The target is ATP synthase subunit delta from the Parcubacteria group.

Target sequence: MKISNRQYAVSLYETVKDAKNNEQKKEVIKNFITLLVKNNNLNKASGIIEEFNKIWAKETGIIDATVFSATKLDKESLEDLEKFAINVSGAKEVIIDNQIDKEVLAGFILKVGDQILDGSMKTKIKELKAEMGK

Starting minibinder sequence: SKAELYTPLSMMRDIFKEVLPDLKALLPKVKARDALEGTKESKEAVENTKRNIEISKALIKQTADKMEKLAN

Folding the sequences together gives this model.
Amino acid sequence: MKISNRQYAVSLYETVKDAKNNEQKKEVIKNFITLLVKNNNLNKASGIIEEFNKIWAKETGIIDATVFSATKLDKESLEDLEKFAINVSGAKEVIIDNQIDKEVLAGFILKVGDQILDGSMKTKIKELKAEMGK
Amino acid sequence: SKAELYTPLSMMRDIFKEVLPDLKALLPKVKARDALEGTKESKEAVENTKRNIEISKALIKQTADKMEKLAN
């Protein structure tokens, strides 16, 4: 009988979700890892953890986002992008990973779920022109 | 919150840090058993223990790397 990484992850998530406190959550995860070792399935742990984290993020209302920029964005810029990403996605929280991509010549490109927000210089210039044309 | 994502990752990392010493302590025991018995099962136990040690090391690094990214 083969159980997929996702089936393991769903089972782990349901058990962790039902745990009453962090100590019980830790014990559930420990039993899971111990079972993988016992059954010689520890090689599957990386994939199961990846699927578990996806389920956990989805069910807690937390969405991962990536921002591409030519240089590292400062903390205030990342916080502003987080707030904006929460607003457009409807999530409770957004965790932004700032990746450096020199092909993003100016500004940023933000990916949130299936959405892409283009905050590049081209878009900023267009917005400035609209403001001046009032 | 970020804390909610951190809790499962930090628990997993800590558990692998607990499992790794246990696997390292098991290795000489399964090697000694294999030296005495020399069966397919005893040899597989040695190889599985070695593999689980390396996987546990890799998973500690993987979970620590994910936590560092979230802490930014």

Every structure and every verdict on binding here comes from computation, not from experiment.

How does E4F, in the binder's first helix, affect the starting design? Predicted binding is reduced. E4 lies against target I62 and makes a backbone hydrogen bond to target W56. With phenylalanine, the binder can no longer be placed reliably, so its new contacts are unknown. A bulky nonpolar ring may suit this site less than a flexible, charged side chain.

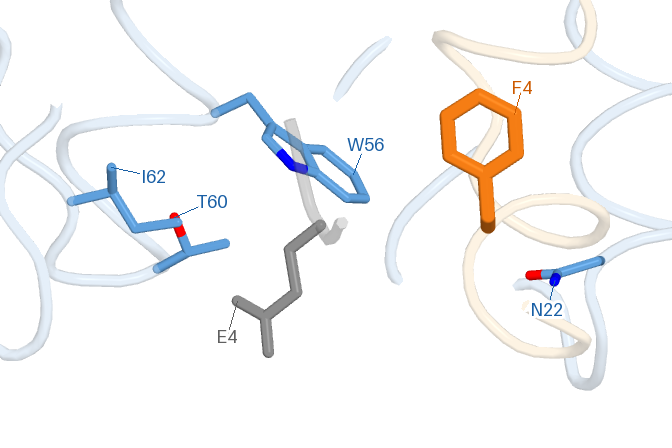
E4F, overlaid on the earlier pose near target N22, W56, T60 and I62, with the old side chain gray, the new one orange and target residues blue. The close-ups each come from a single predicted structure, whose polar contacts are dashed; the text counts only contacts that most of the models share.

What does N48A do in the second helix? It leaves predicted binding essentially unchanged. N48 hydrogen-bonds to N40 in a target loop, whereas alanine only grazes that residue. Elsewhere, binder K2 gains a salt bridge to target E82. The hydrogen bond may be worth little, or the new bridge may offset its loss. The starting design stays.

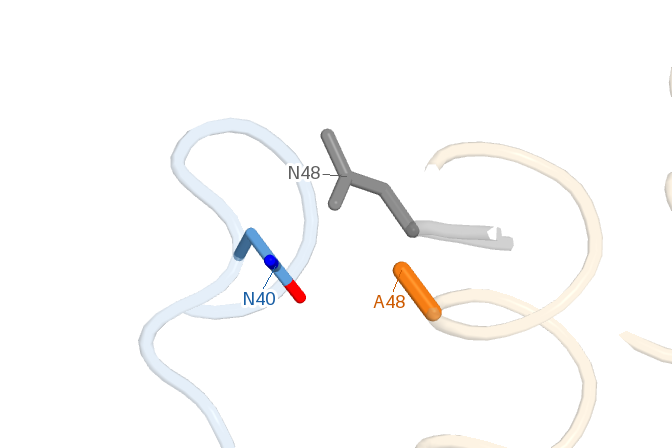
N48A beside target N40.

How does the binder fare with M11R, in the first helix? This design is a poorer predicted binder. M11 nestles among target N22, K25, K26 and I29, and the arginine version yields no trustworthy placement. Methionine can lie along I29 and the hydrocarbon stems of the lysines, while arginine probably brings its positive charge too close to theirs. M11 is retained.

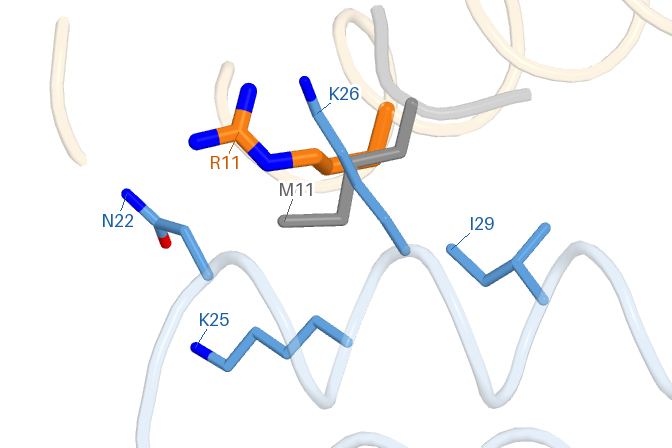
M11R with target N22, K25, K26 and I29.

What follows from K2W, near the binder's N-terminus? Predicted binding is about the same. K2 rests against target I95, whereas tryptophan only brushes target I62 and E93, so the large ring seems to find no snug site. Binder L5 gains contact with target W56, and binder L59 with target L42 and A45, but with no net benefit. The replacement is not kept.

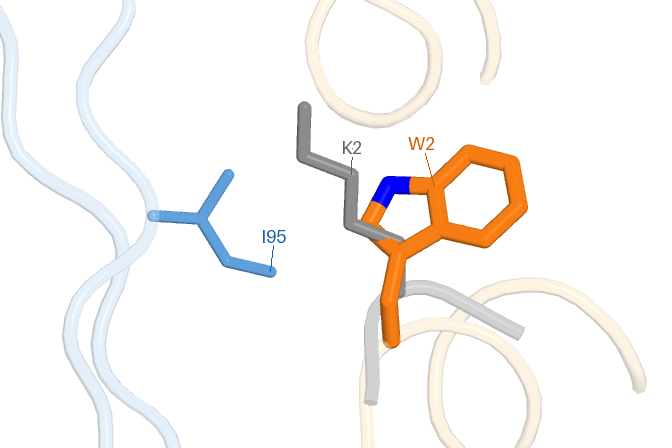
K2W near target I95.

What is the effect of T63V, in the second helix? Predicted binding is improved. T63 has no lasting contact with the target, while valine lightly touches target I49. Exchanging a hydroxyl for a methyl group plausibly suits this hydrophobic neighbor. Binder L5 also gains target W56, and binder L59 gains target L42 and A45, though K2W brings those same contacts without an improvement.

Binder E18 loses its salt bridges to target K26 and K30, which suggests they are dispensable. The T63V design becomes the best design so far.

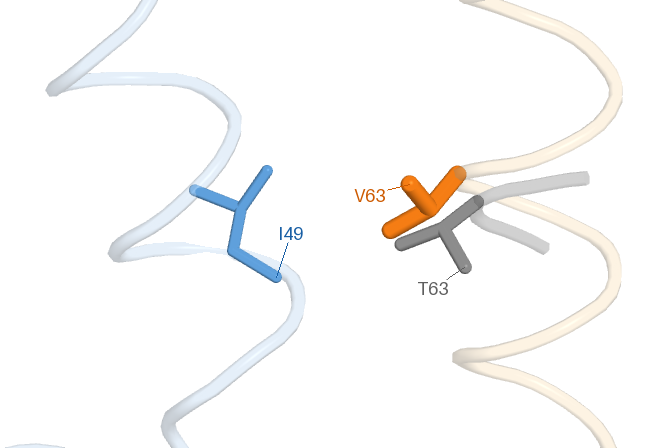
T63V next to target I49.

What happens when E54K reverses a charge in the second helix? The result is a better predicted binder. Neither glutamate nor lysine holds a steady contact with the target here, so direct contacts do not explain the gain. Binder K66 switches its salt bridge from target E50 to target D64, and a change in overall charge or helix stability could also contribute. The best design so far now carries T63V/E54K.

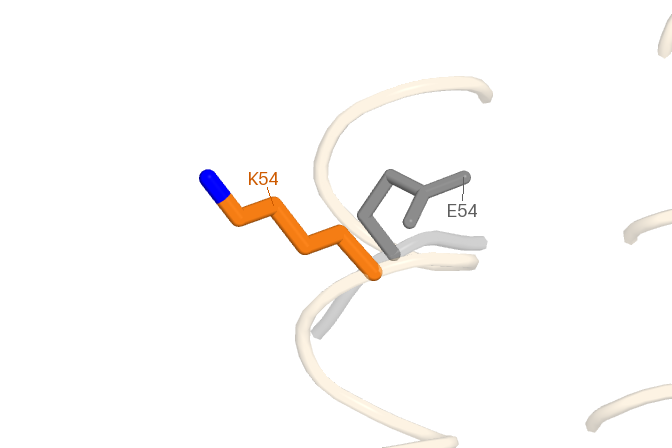
E54K, with no target residue near enough to be drawn.

How does E4M, in the first helix, compare with that design? Predicted binding is sharply reduced. E4 now leans on target W56, while methionine makes a backbone hydrogen bond to it instead. The wider interface shifts too. Binder L5 gains target A57 and I95, and binder L9 gains target N53. However, binder M12 loses target I29, binder Q62 loses its hydrogen bond to the backbone of target S46, and binder K66 loses its bridge to target D64.

Both nonpolar replacements of E4 fare badly, which suggests that its charge or polarity helps seat the helix. E4 stays.

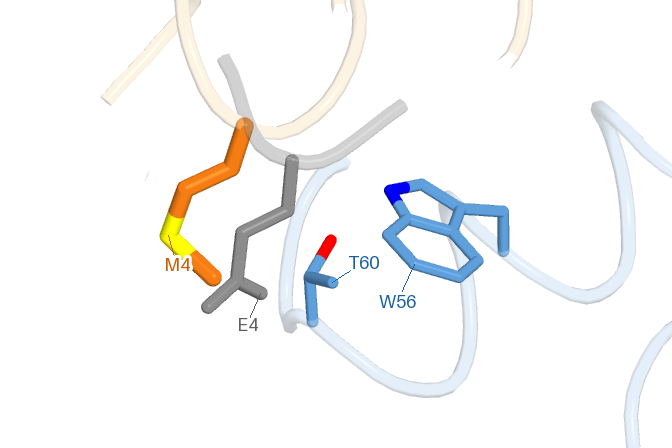
E4M beside target W56 and T60.

Where does F16R, further along the first helix, leave the design? It is a much poorer predicted binder. F16 sits against target I33 and I49, and with arginine the modelled complex has no dependable arrangement. The likely cause is the cost of burying a charge among hydrophobic side chains, with no acidic partner to balance it. The replacement is discarded.

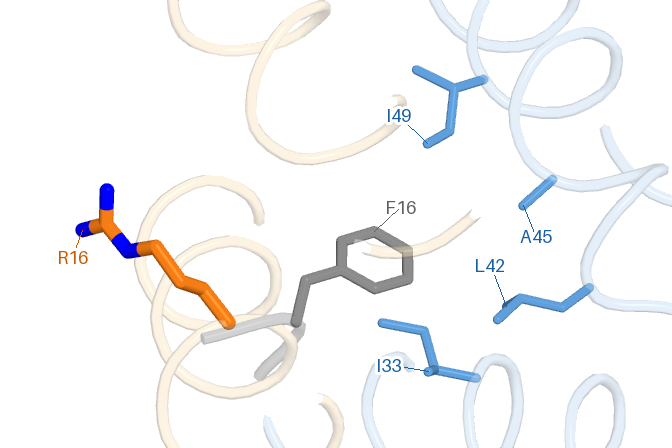
F16R, overlaid on the earlier pose among target I33, L42, A45 and I49.

What comes of P8V, in the first helix? The replacement improves predicted binding. In the best design so far, P8 contacts target F52. Valine keeps that contact and reaches target V16 and W56 as well, apparently filling this hydrophobic patch more fully. It also restores the backbone NH that proline lacks, which may steady the helix.

Binder K2 gains contact with target I62, and binder E4 forms salt bridges with target K17 and K25. The best design so far becomes T63V/E54K/P8V.

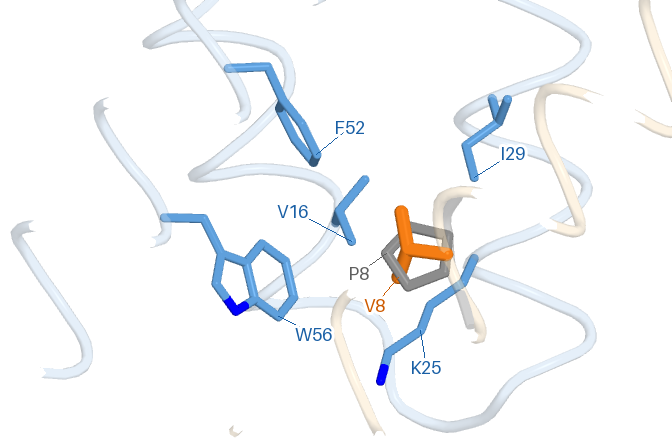
P8V among target V16, K25, I29, F52 and W56.

What does the charge reversal R51E do in the second helix? Predicted binding hardly moves. R51 only skims target N40, and glutamate has no persistent contact. With so little interaction to lose, this position seems indifferent to which charge it carries. R51 remains.

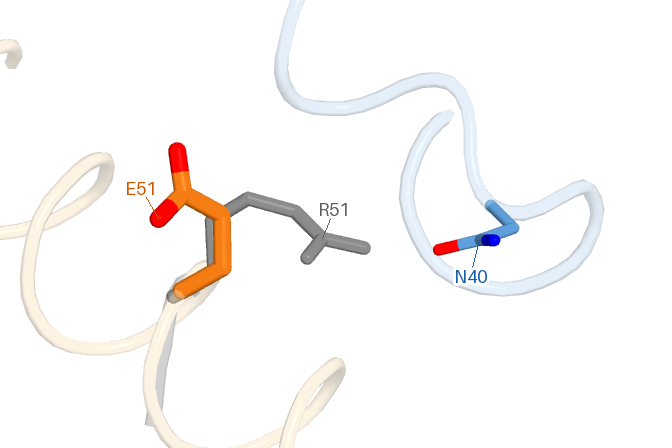
R51E near target N40.

How does L23Y, in the first helix, turn out? The design is neither a better nor a poorer predicted binder. L23 makes no steady contact, while the larger tyrosine reaches target L42. Binder V19 gains target V37, and binder N48 and N52 hydrogen-bond to target N40, but N52 loses its contact with L42. This looks like an exchange of contacts of similar worth, and it is not carried forward.

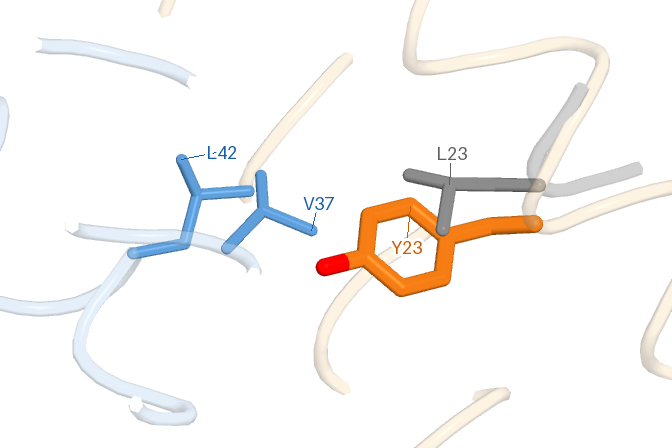
L23Y with target V37 and L42.

What is the result of S56A, in the second helix? Predicted binding is effectively unchanged. S56 has only a glancing contact with target L42, and alanine has no stable one. The serine hydroxyl appears to contribute little to the interface. The best design so far stands.

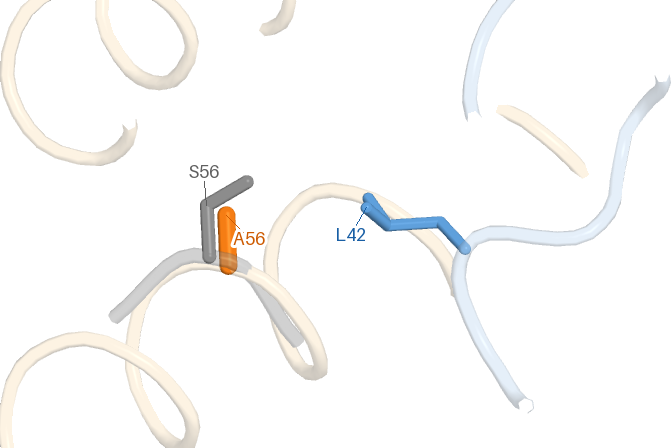
S56A near target L42.

What about L59G, one turn further along that helix? Predicted binding falls. L59 covers target L42, A45 and S46, and glycine, with no side chain, gives up those contacts. Binder Q62 picks up target I49, but binder M12 loses it. Lost hydrophobic packing is the likely cause, perhaps compounded by glycine's tendency to loosen a helix. L59 is retained.

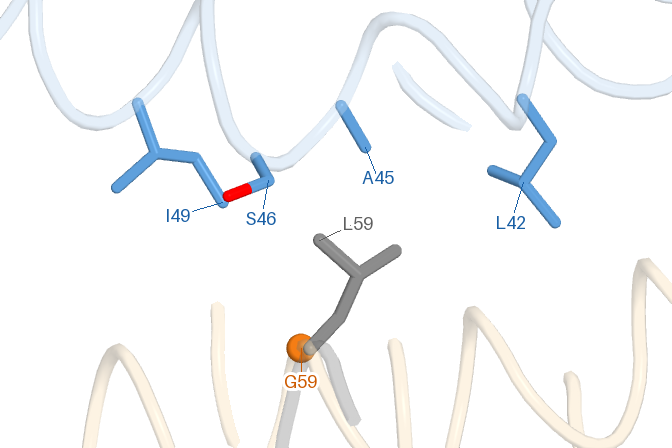
L59G with target L42, A45, S46 and I49.

How does the design respond to N72W, in the loop at its C-terminus? There is no clear change in predicted binding. N72 just brushes target L78, E79 and E82, while tryptophan settles against target K75, L78 and E82. Binder S1 also gains a backbone hydrogen bond to target W56. Contacts from a chain end may be too mobile and exposed to add much, and the replacement is set aside.

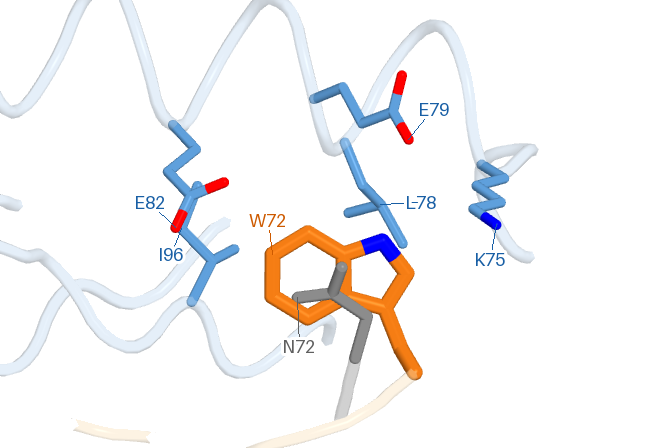
N72W near target K75, L78, E79, E82 and I96.

What does F16V do in the first helix? Predicted binding holds roughly steady. Valine keeps the contact with target I33 but does not reach target I49 as phenylalanine does. Taken with F16R, this suggests that the site needs nonpolar character more than size or an aromatic ring. Binder M12 and V63, which contact I49 in the best design so far, may make the lost reach affordable. F16 stays.

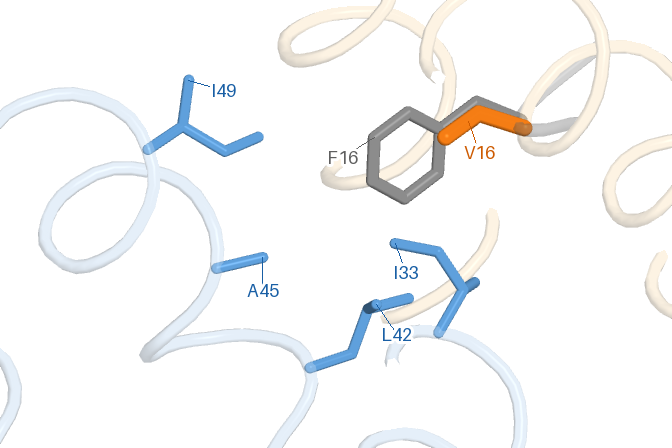
F16V among target I33, L42, A45 and I49.

How does L5K, in the first helix, affect the design? It makes a poorer predicted binder. L5 lies against target W56, and lysine keeps that contact while adding a hydrogen bond to target N53. Binder K66 also gains contact with target I49 and a salt bridge to target E50. Against this, binder K2 loses target I62 and its hydrogen bond to the backbone of target V94, and binder M12 loses target I49. A charge beside W56 may unsettle the helix by more than the new polar contacts repay, and L5 is kept.

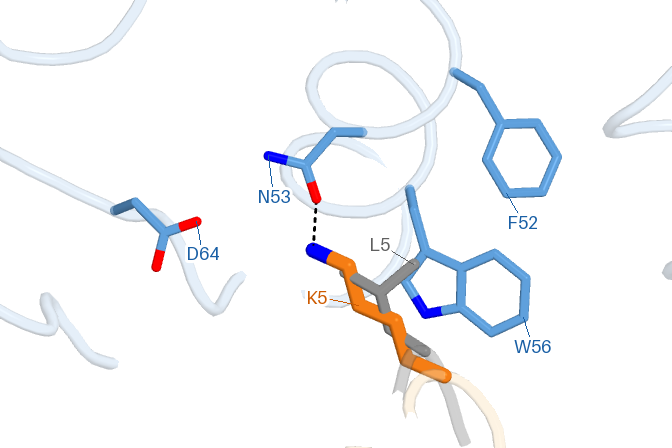
L5K with target F52, N53, W56 and D64.

The best design overall is T63V/E54K/P8V, a far better predicted binder than the starting design, with a confidently modelled interface.

Final sequence: SKAELYTVLSMMRDIFKEVLPDLKALLPKVKARDALEGTKESKEAVENTKRNIKISKALIKQVADKMEKLAN

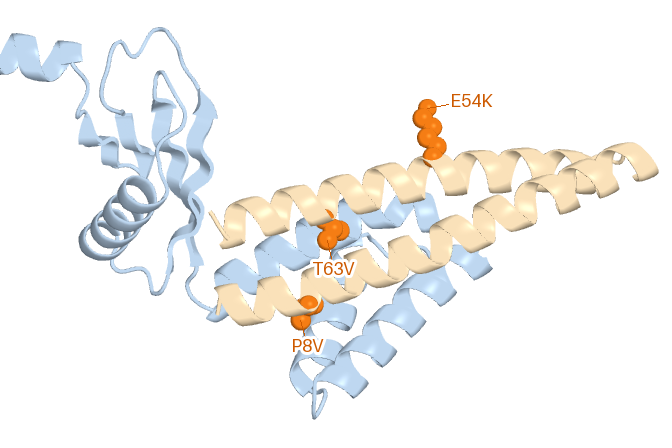
The whole final complex, with the target pale blue, the binder pale orange and the side chains that differ from the start as orange spheres.

The predictions favor a binder whose first helix presents a continuous nonpolar face to this target. That means leucine at position 5 against target W56, valine rather than proline at 8 against target V16, F52 and W56, and methionine at 11 beside target I29 and the neighboring lysines. Position 16, against target I33, accepts phenylalanine or valine. Binder M12 and I15 complete this face in the model, although neither is tested by replacement. Position 4 favors glutamate, which in the final design pairs with target K17 and K25.

On the second helix, the predictions favor leucine at 59 over target L42, A45 and S46, and valine at 63 against target I49. Lysine is preferred to glutamate at 54, for reasons that direct contacts do not reveal.

The replacements to avoid, on these predictions, are a positive charge at 5, 11 or 16, a large nonpolar side chain at 4, and glycine at 59. Those tried at 2, 23, 48, 51, 56 and 72 make little difference, so an added ring or hydrogen bond around the edge of the interface is not enough in itself to improve predicted binding.